A binder for this site on the BFN domain-containing protein from a Marinimicrobia bacterium has to cover a chemically mixed surface. A strand, a helix and a loop present hydrophobic side chains alongside both positive and negative charges, and burying a charge without a partner generally costs energy.

The target sequence is: MINVEVNKISYHPPSKGYAVLLQELGGNKQLPIVVGSNEAQAIALAYEGIEMPRPMTHDLLNEIIDSFEAKISKIIINNLSKGTFFAQVFIRTKNNTEIKIDSRPSDAIAIALKSLAPIFATK

The starting binder, a nanobody of 117 residues, is: QVQLQESGGGLVQAGGSLRLSCAASGSIDEIYRLGWYRQAPGKQRELVAVIIMEVTIYADSVKGRFTISRDNAKNTVYLQMDSLRPEDTAVYYCNARLGFDKGNSYWGQGTQVTVSS

This is the structural model for those sequences.
């Protein structure tokens, strides 16, 4: 399991979507994850810390988590067979219990960027 | 290595209009954020307008008066400034960001905009 950060977002012509490049912190490993344009935009806005005039879904999710006095402790990006990815969002409750929630990689990344939670990848 | 060159600044009366241009050289295809900032004397540089992917975002002070746009064929970003006020007087800077790493952020030299009352 390696600690990663979002390095850049590039247009991906074969899918008409975007590649979100995850870069190993302190290393050379890179993981491109192909997402749709709306998902890439959500990640970019989360990185920039931009508040839209209307609340975005990921802002609402973080507000719900905060209202229960919980925190996102980390996310993990997992590879399924054949290059398909999924993510797990780890939430630390007020009582120091850990909850694991299945997520799309794009949603997990956006939530992690907004909450400043660490991002990990298995490979 | 992107180089940015602003143009279109100048002196204009309040209520007037100016269009700023920022021509980019080098590899622009990976730029995810293009923007305009301004700095008045004695003040901190502030955001005016930015395009992030396809979303345009404006400072509250310029909403409805300024419009940011890009022409990818010309590698140029524009700032249309209408209904100008003396408070808009500043040096305007073009900014481009290629990646999430702040080390991939590029700035132009700036262009002076002066709005007389």
């Amino acid at each position: 399991m390696i600690n990663v950060e979002v390095n850049k977002i590039s247009y991906h012509p074969p899918s008409k979507g975007y590649a979100v490049l995850l870069q190993e912190l302190g290393g050379n490993k890179q993981l491109p994850i192909v997402v749709g344009s709306n998902e890439a935009q959500a990640i970019a806005l989360a990185y920039e810390g931009i508040e839209m005039p209307r609340p975005m879904t990921h802002d609402l999710l973080n507000e719900i988590i905060d209202s229960f006095e919980a925190k996102i402790s980390k996310i993990i990006i997992n590879n399924l067979s054949k290059g398909t990815f999924f993510a797990q969002v780890f939430i630390r409750t007020k009582n120091n219990t850990e909850i694991k929630i299945d997520s799309r990689p794009s949603d997990a990344i956006a939530i992690a960027l907004k909450s400043l939670a660490p991002i990990f990848a298995t490979k | 290595q992107v180089q940015l060159q602003e143009s279109g600044g100048g002196l204009v009366q309040a209520g007037g209009s100016l269009r700023l241009s920022c021509a980019a050289s080098g590899s622009i295809d990976e730029i995810y954020r293009l923007g305009w900032y301004r700095q008045a004397p004695g003040k901190q540089r502030e955001l005016v307008a930015v395009i992030i992917m396809e979303v345009t975002i404006y400072a509250d002070s310029v909403k409805g008066r300024f419009t940011i746009s890009r022409d990818n064929a010309k590698n140029t970003v524009y700032l249309q400034m209408d209904s100008l006020r003396p408070e808009d007087t500043a040096v305007y800077y073009c900014n481009a960001r290629l990646g999430f790493d702040k080390g991939n952020s590029y700035w132009g030299q700036g262009t002076q905009v002066t709005v007389s009352s």

Numbering runs sequentially along each chain and follows no antibody scheme. All structures are computed, and whether an edit helps or hurts binding is a prediction that no measurement has confirmed. Each candidate makes one binder edit to the reference, the best design so far.

R97I, in CDR3, gives a poorer predicted binder than the starting design. The arginine forms a salt bridge with target E48, which isoleucine cannot do. The candidate has no reliable pose, so lost charge pairing is a likely cause but remains an inference.

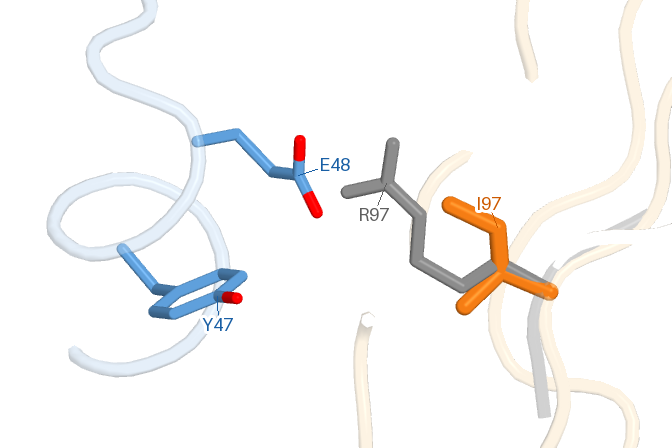
R97I, laid onto the earlier design's pose near target Y47 and E48, with the old side chain gray, the new one orange and target residues blue. Each close-up shows one of several predicted models, with close polar atoms joined by dashes; some don't hold up in repeat predictions, and the text doesn't count them.

With E30G in CDR1, the nanobody is a poorer predicted binder. The glutamate pairs with target K8, and glycine leaves no side chain to offer in its place. Added loop flexibility may also matter, but the complex is too uncertain to tell.

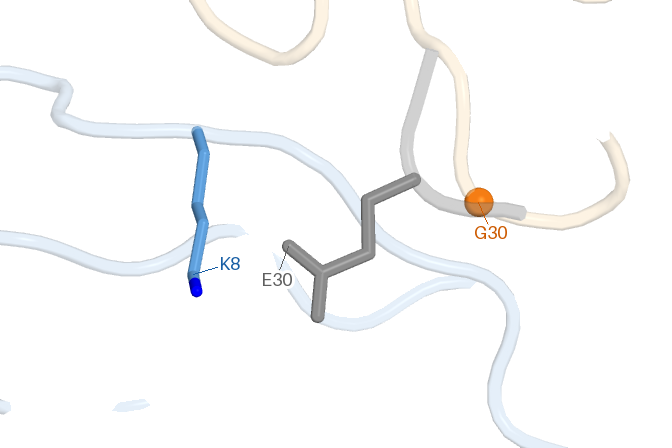
E30G beside target K8.

R33I, also in CDR1, yields a poorer predicted binder. Binder R33 both lies against target E48 and forms a salt bridge with it. The edited nanobody cannot be placed with confidence; presumably a short hydrocarbon is an inadequate neighbour for that carboxylate.

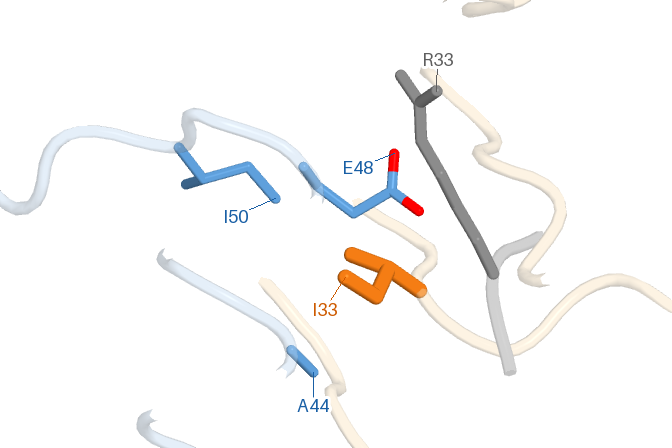
R33I with target A44, E48 and I50.

M53L in CDR2 makes a better predicted binder and becomes the reference. Methionine rests on target I9, Y18 and A44, and leucine keeps these while adding A40 and Q41 on the helix. Backbone hydrogen bonds to target Q41 appear at binder I52, E54 and V55, although binder F100 loses touch with target I43. The branched side chain seems to seat the whole loop more snugly.

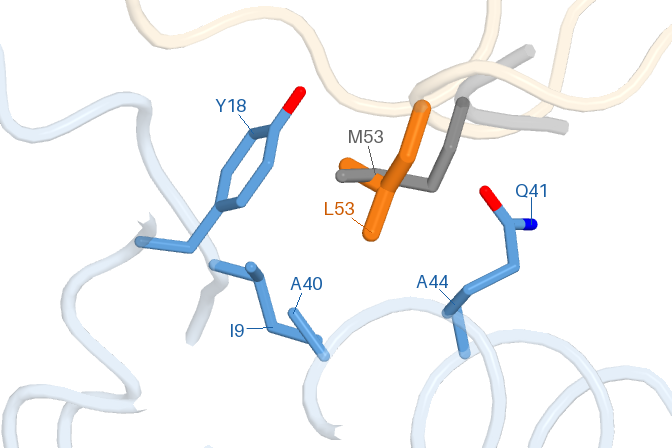
M53L among target I9, Y18, A40, Q41 and A44.

L53P produces a far poorer predicted binder, with no dependable pose. Proline lacks leucine's reach between the target's strand and helix, and it restricts the backbone. It may therefore distort the stretch of CDR2 that bonds to target Q41.

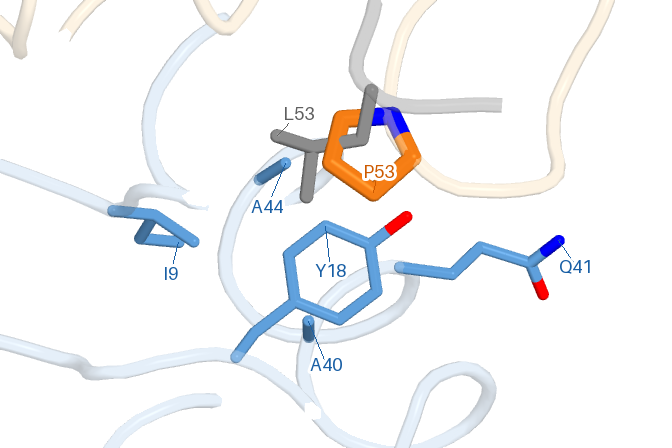
L53P with target I9, Y18, A40, Q41 and A44.

The CDR3 edit F100L results in a poorer predicted binder. Phenylalanine sits against target V6, N7, I9 and Y47, with a backbone-to-backbone hydrogen bond to N7 and another backbone bond to Y47. Leucine touches the same residues plus K8, but both bonds go, as does binder E30's salt bridge. The smaller side chain may fill this hollow less well.

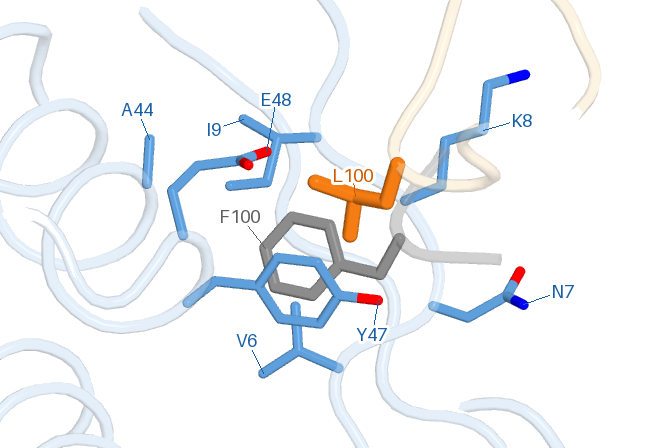
F100L amid target V6, N7, K8, I9 and Y47.

F100Q is a far poorer predicted binder than the reference. No trustworthy pose emerges. Exchanging the ring for a polar amide probably suits the largely hydrophobic surroundings of target V6, I9 and Y47 badly.

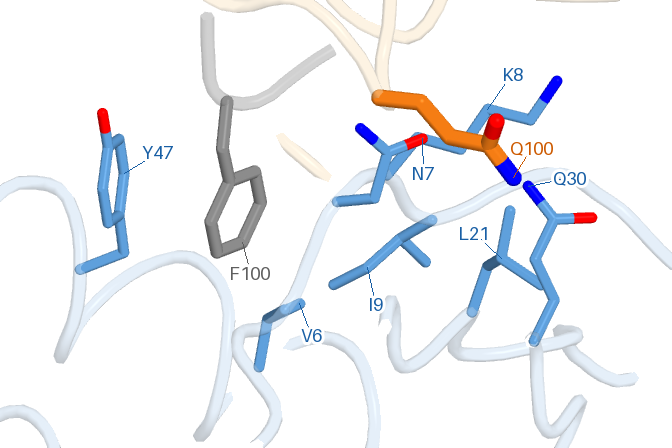
F100Q, laid onto the earlier design's pose near target V6, N7, I9 and Y47.

R97Y gives a far poorer predicted binder, whose position on the target is unresolved. Tyrosine can donate a hydrogen bond, but its rigid, neutral ring is evidently no substitute for arginine's pairing with target E48.

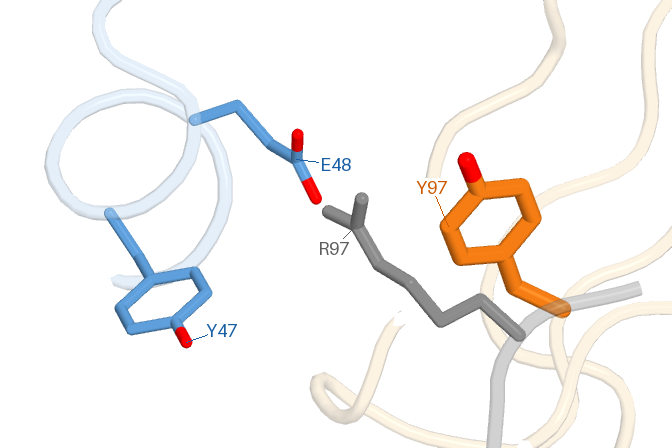
R97Y beside target Y47 and E48.

With R97L, the candidate is a poorer predicted binder. Leucine makes no consistent contact with the target, and a new hydrogen bond from binder E54 to target S37 does not make up for the missing salt bridge. Isoleucine, tyrosine and leucine all lack a positive charge, which points to charge as this position's contribution.

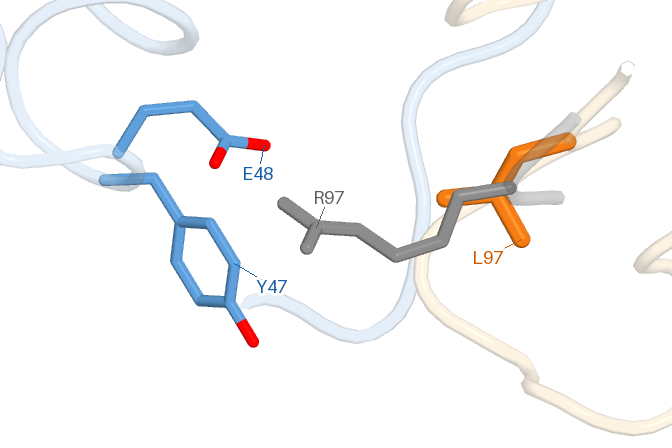
R97L near target Y47 and E48.

G99T in CDR3 yields a better predicted binder and joins M53L in the reference. Glycine only grazes target N7 and K8, whereas threonine packs against K8. The small branched side chain likely fills spare room along the lysine and may also steady the loop next to binder F100.

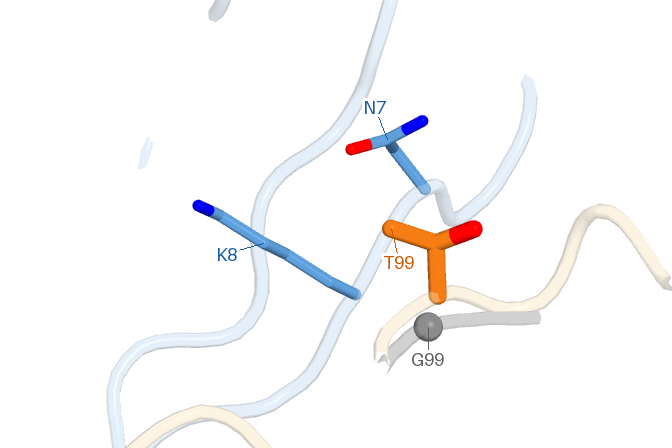
G99T with target N7 and K8.

F100M makes a poorer predicted binder. Methionine retains target V6, I9 and Y47, including the hydrogen bond to Y47, and reaches K8, but it loses N7 and the backbone pairing there. Binder Y32 and E54 gain contacts, while E30 loses its salt bridge and I52 lets go of target Q41 and A44. A flexible chain seems to fix the pose less well than a ring.

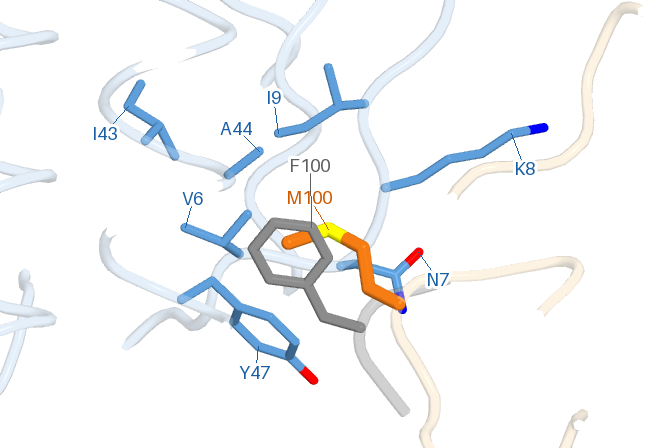
F100M among target V6, N7, K8, I9 and Y47.

The CDR2 edit I57Y leads to a poorer predicted binder. Either side chain rests on target I50, so the added bulk finds no new partner. Elsewhere, binder Y32 gains packing and a hydrogen bond at target A44, while binder I52 leaves A44 and E30 loses its salt bridge. The ring may nudge the nanobody out of place, though the local contacts do not explain the result.

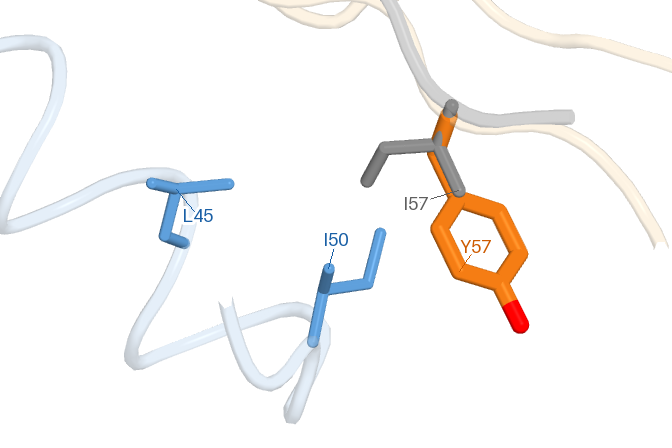
I57Y beside target L45 and I50.

Y32L in CDR1 is a poorer predicted binder. In the reference, the tyrosine lies against target Y47 and E48 and hydrogen bonds to E48, while leucine merely brushes target I9. Binder I57 picks up target M52, but binder F100 loses target V6 and its backbone pairing with N7. Tyrosine thus appears both to satisfy the acid and to support CDR3.

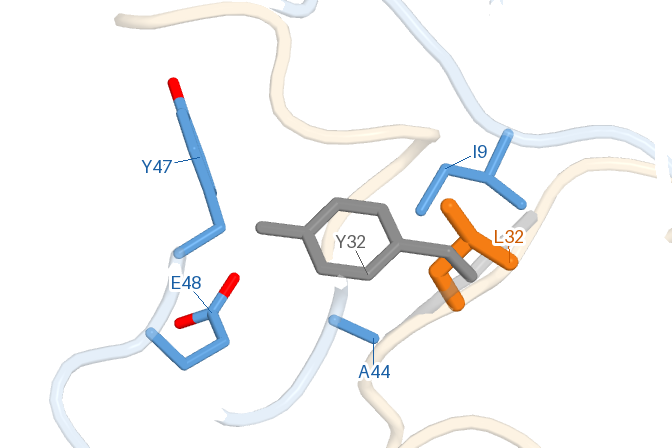
Y32L with target I9, A44, Y47 and E48.

T99E produces a far poorer predicted binder. An acid might be expected to pair with target K8, but glutamate hardly meets K8 or S10, and threonine's packing is gone. Binder E30 trades its salt bridge for contact with target Y11, and binder I52 loses target Q41 and A44, which binder L53 and Y32 respectively take up. A long, unpaired acid probably fits badly in this space.

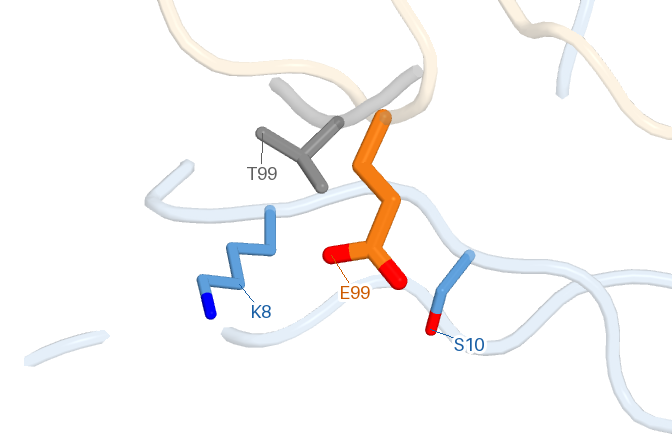
T99E near target K8 and S10, with the old binder laid onto the new pose.

With F100I, the nanobody is a poorer predicted binder. Isoleucine keeps the packing on target V6, N7, I9 and Y47 and the bond to Y47, but not the backbone pairing with N7. Binder Y32 moves onto target I9 and A44, binder I52 leaves A44, and binder E54 bonds to target S37. Hydrophobicity alone seems insufficient at this position.

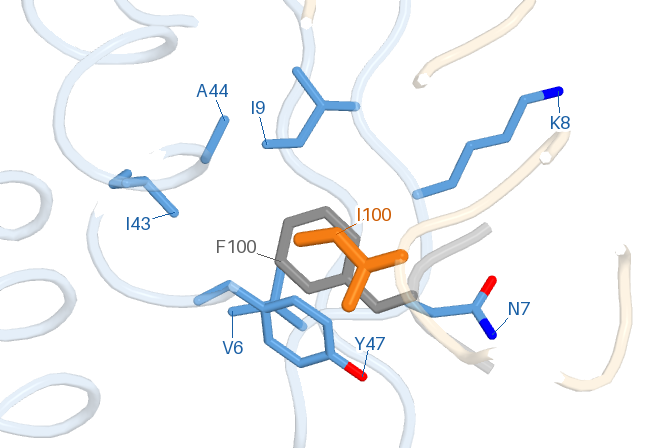
F100I amid target V6, N7, I9 and Y47.

D29Y in CDR1 gives about as good a predicted binder as the reference, which stays unchanged. Aspartate only skims target S10 and Y11, while tyrosine packs against Y11. Binder E30 loses its salt bridge with target K8, so gain and loss may cancel.

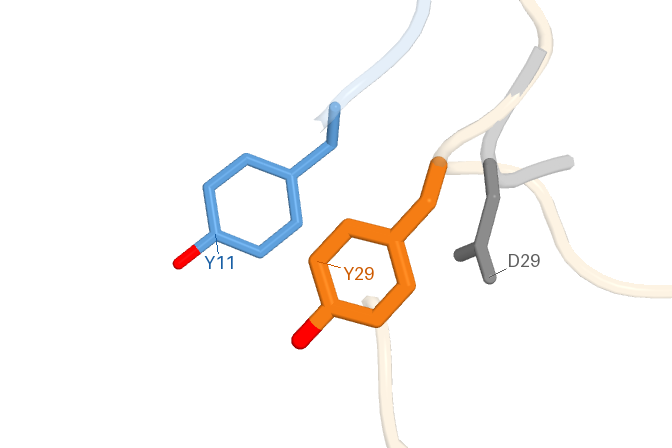
D29Y beside target Y11.

E30L yields a better predicted binder and is carried forward. The salt bridge with target K8 gives way to packing on target I9, S10, Y11 and Y18. Binder D29 settles onto S10, while binder L53 cedes I9 and Y18. Covering this patch is plausibly worth more than an exposed ion pair. Glycine does neither, which would explain why E30G fares differently.

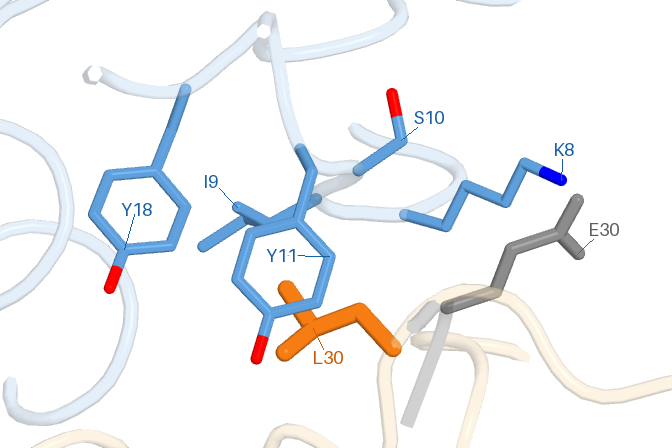
E30L with target K8, I9, S10, Y11 and Y18.

F100L, made on this updated reference, is a far poorer predicted binder. Leucine keeps both backbone hydrogen bonds here and touches target K8, but it loses target I43, which phenylalanine reaches in this design. Binder D29 leaves target S10 and binder I52 leaves A44, while binder L53 and E54 gain target I9 and Y18 respectively. Since the bonds survive, the ring's size and flat shape are the likeliest explanation for phenylalanine's advantage over all its replacements.

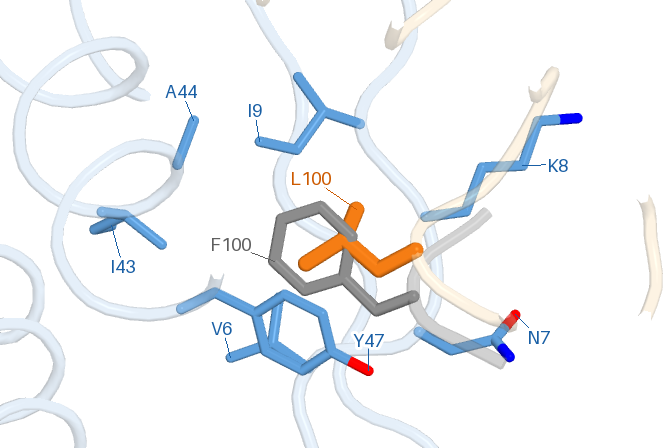
F100L among target V6, N7, K8, I9, I43 and Y47.

The best design combines M53L, G99T and E30L. It is a far better predicted binder than the start, with a confidently modelled interface.

Its sequence is: QVQLQESGGGLVQAGGSLRLSCAASGSIDLIYRLGWYRQAPGKQRELVAVIILEVTIYADSVKGRFTISRDNAKNTVYLQMDSLRPEDTAVYYCNARLTFDKGNSYWGQGTQVTVSS

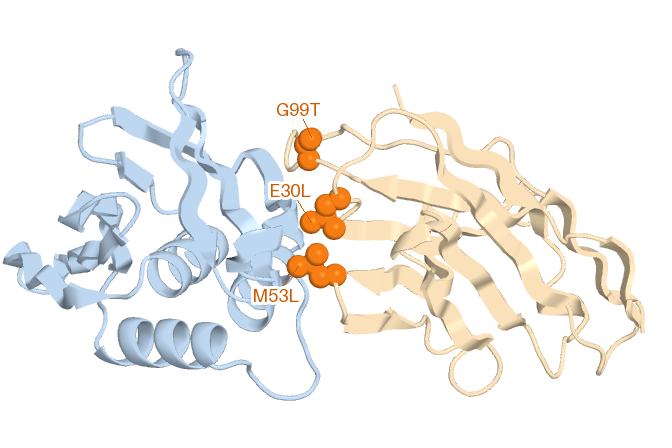
The whole final complex, with the target pale blue, the binder pale orange and the side chains that differ from the start as orange spheres.

Against this target, the predictions favor hydrophobic packing across the strand and helix, combined with polar partners for target E48. Binder position 100 does best as phenylalanine, sitting among target V6, I9, I43 and Y47 with its backbone paired to N7. Target E48 is best met by arginines at binder 33 and 97 and tyrosine at 32. Leucine suits binder 30, over target I9 to Y11 and Y18. It also suits binder 53, against target A40, Q41 and A44, where the surrounding CDR2 backbone bonds to Q41. A compact threonine at binder 99 fits against target K8, and isoleucine at 57 is enough for target I50.

The predictions disfavor hydrophobic replacements for the partners of target E48, aliphatic or polar side chains at binder 100, proline at 53, glutamate at 99 and tyrosine at 57. They allow the salt bridge to target K8 to be given up at binder 30 when packing takes its place, but not when the side chain is simply removed.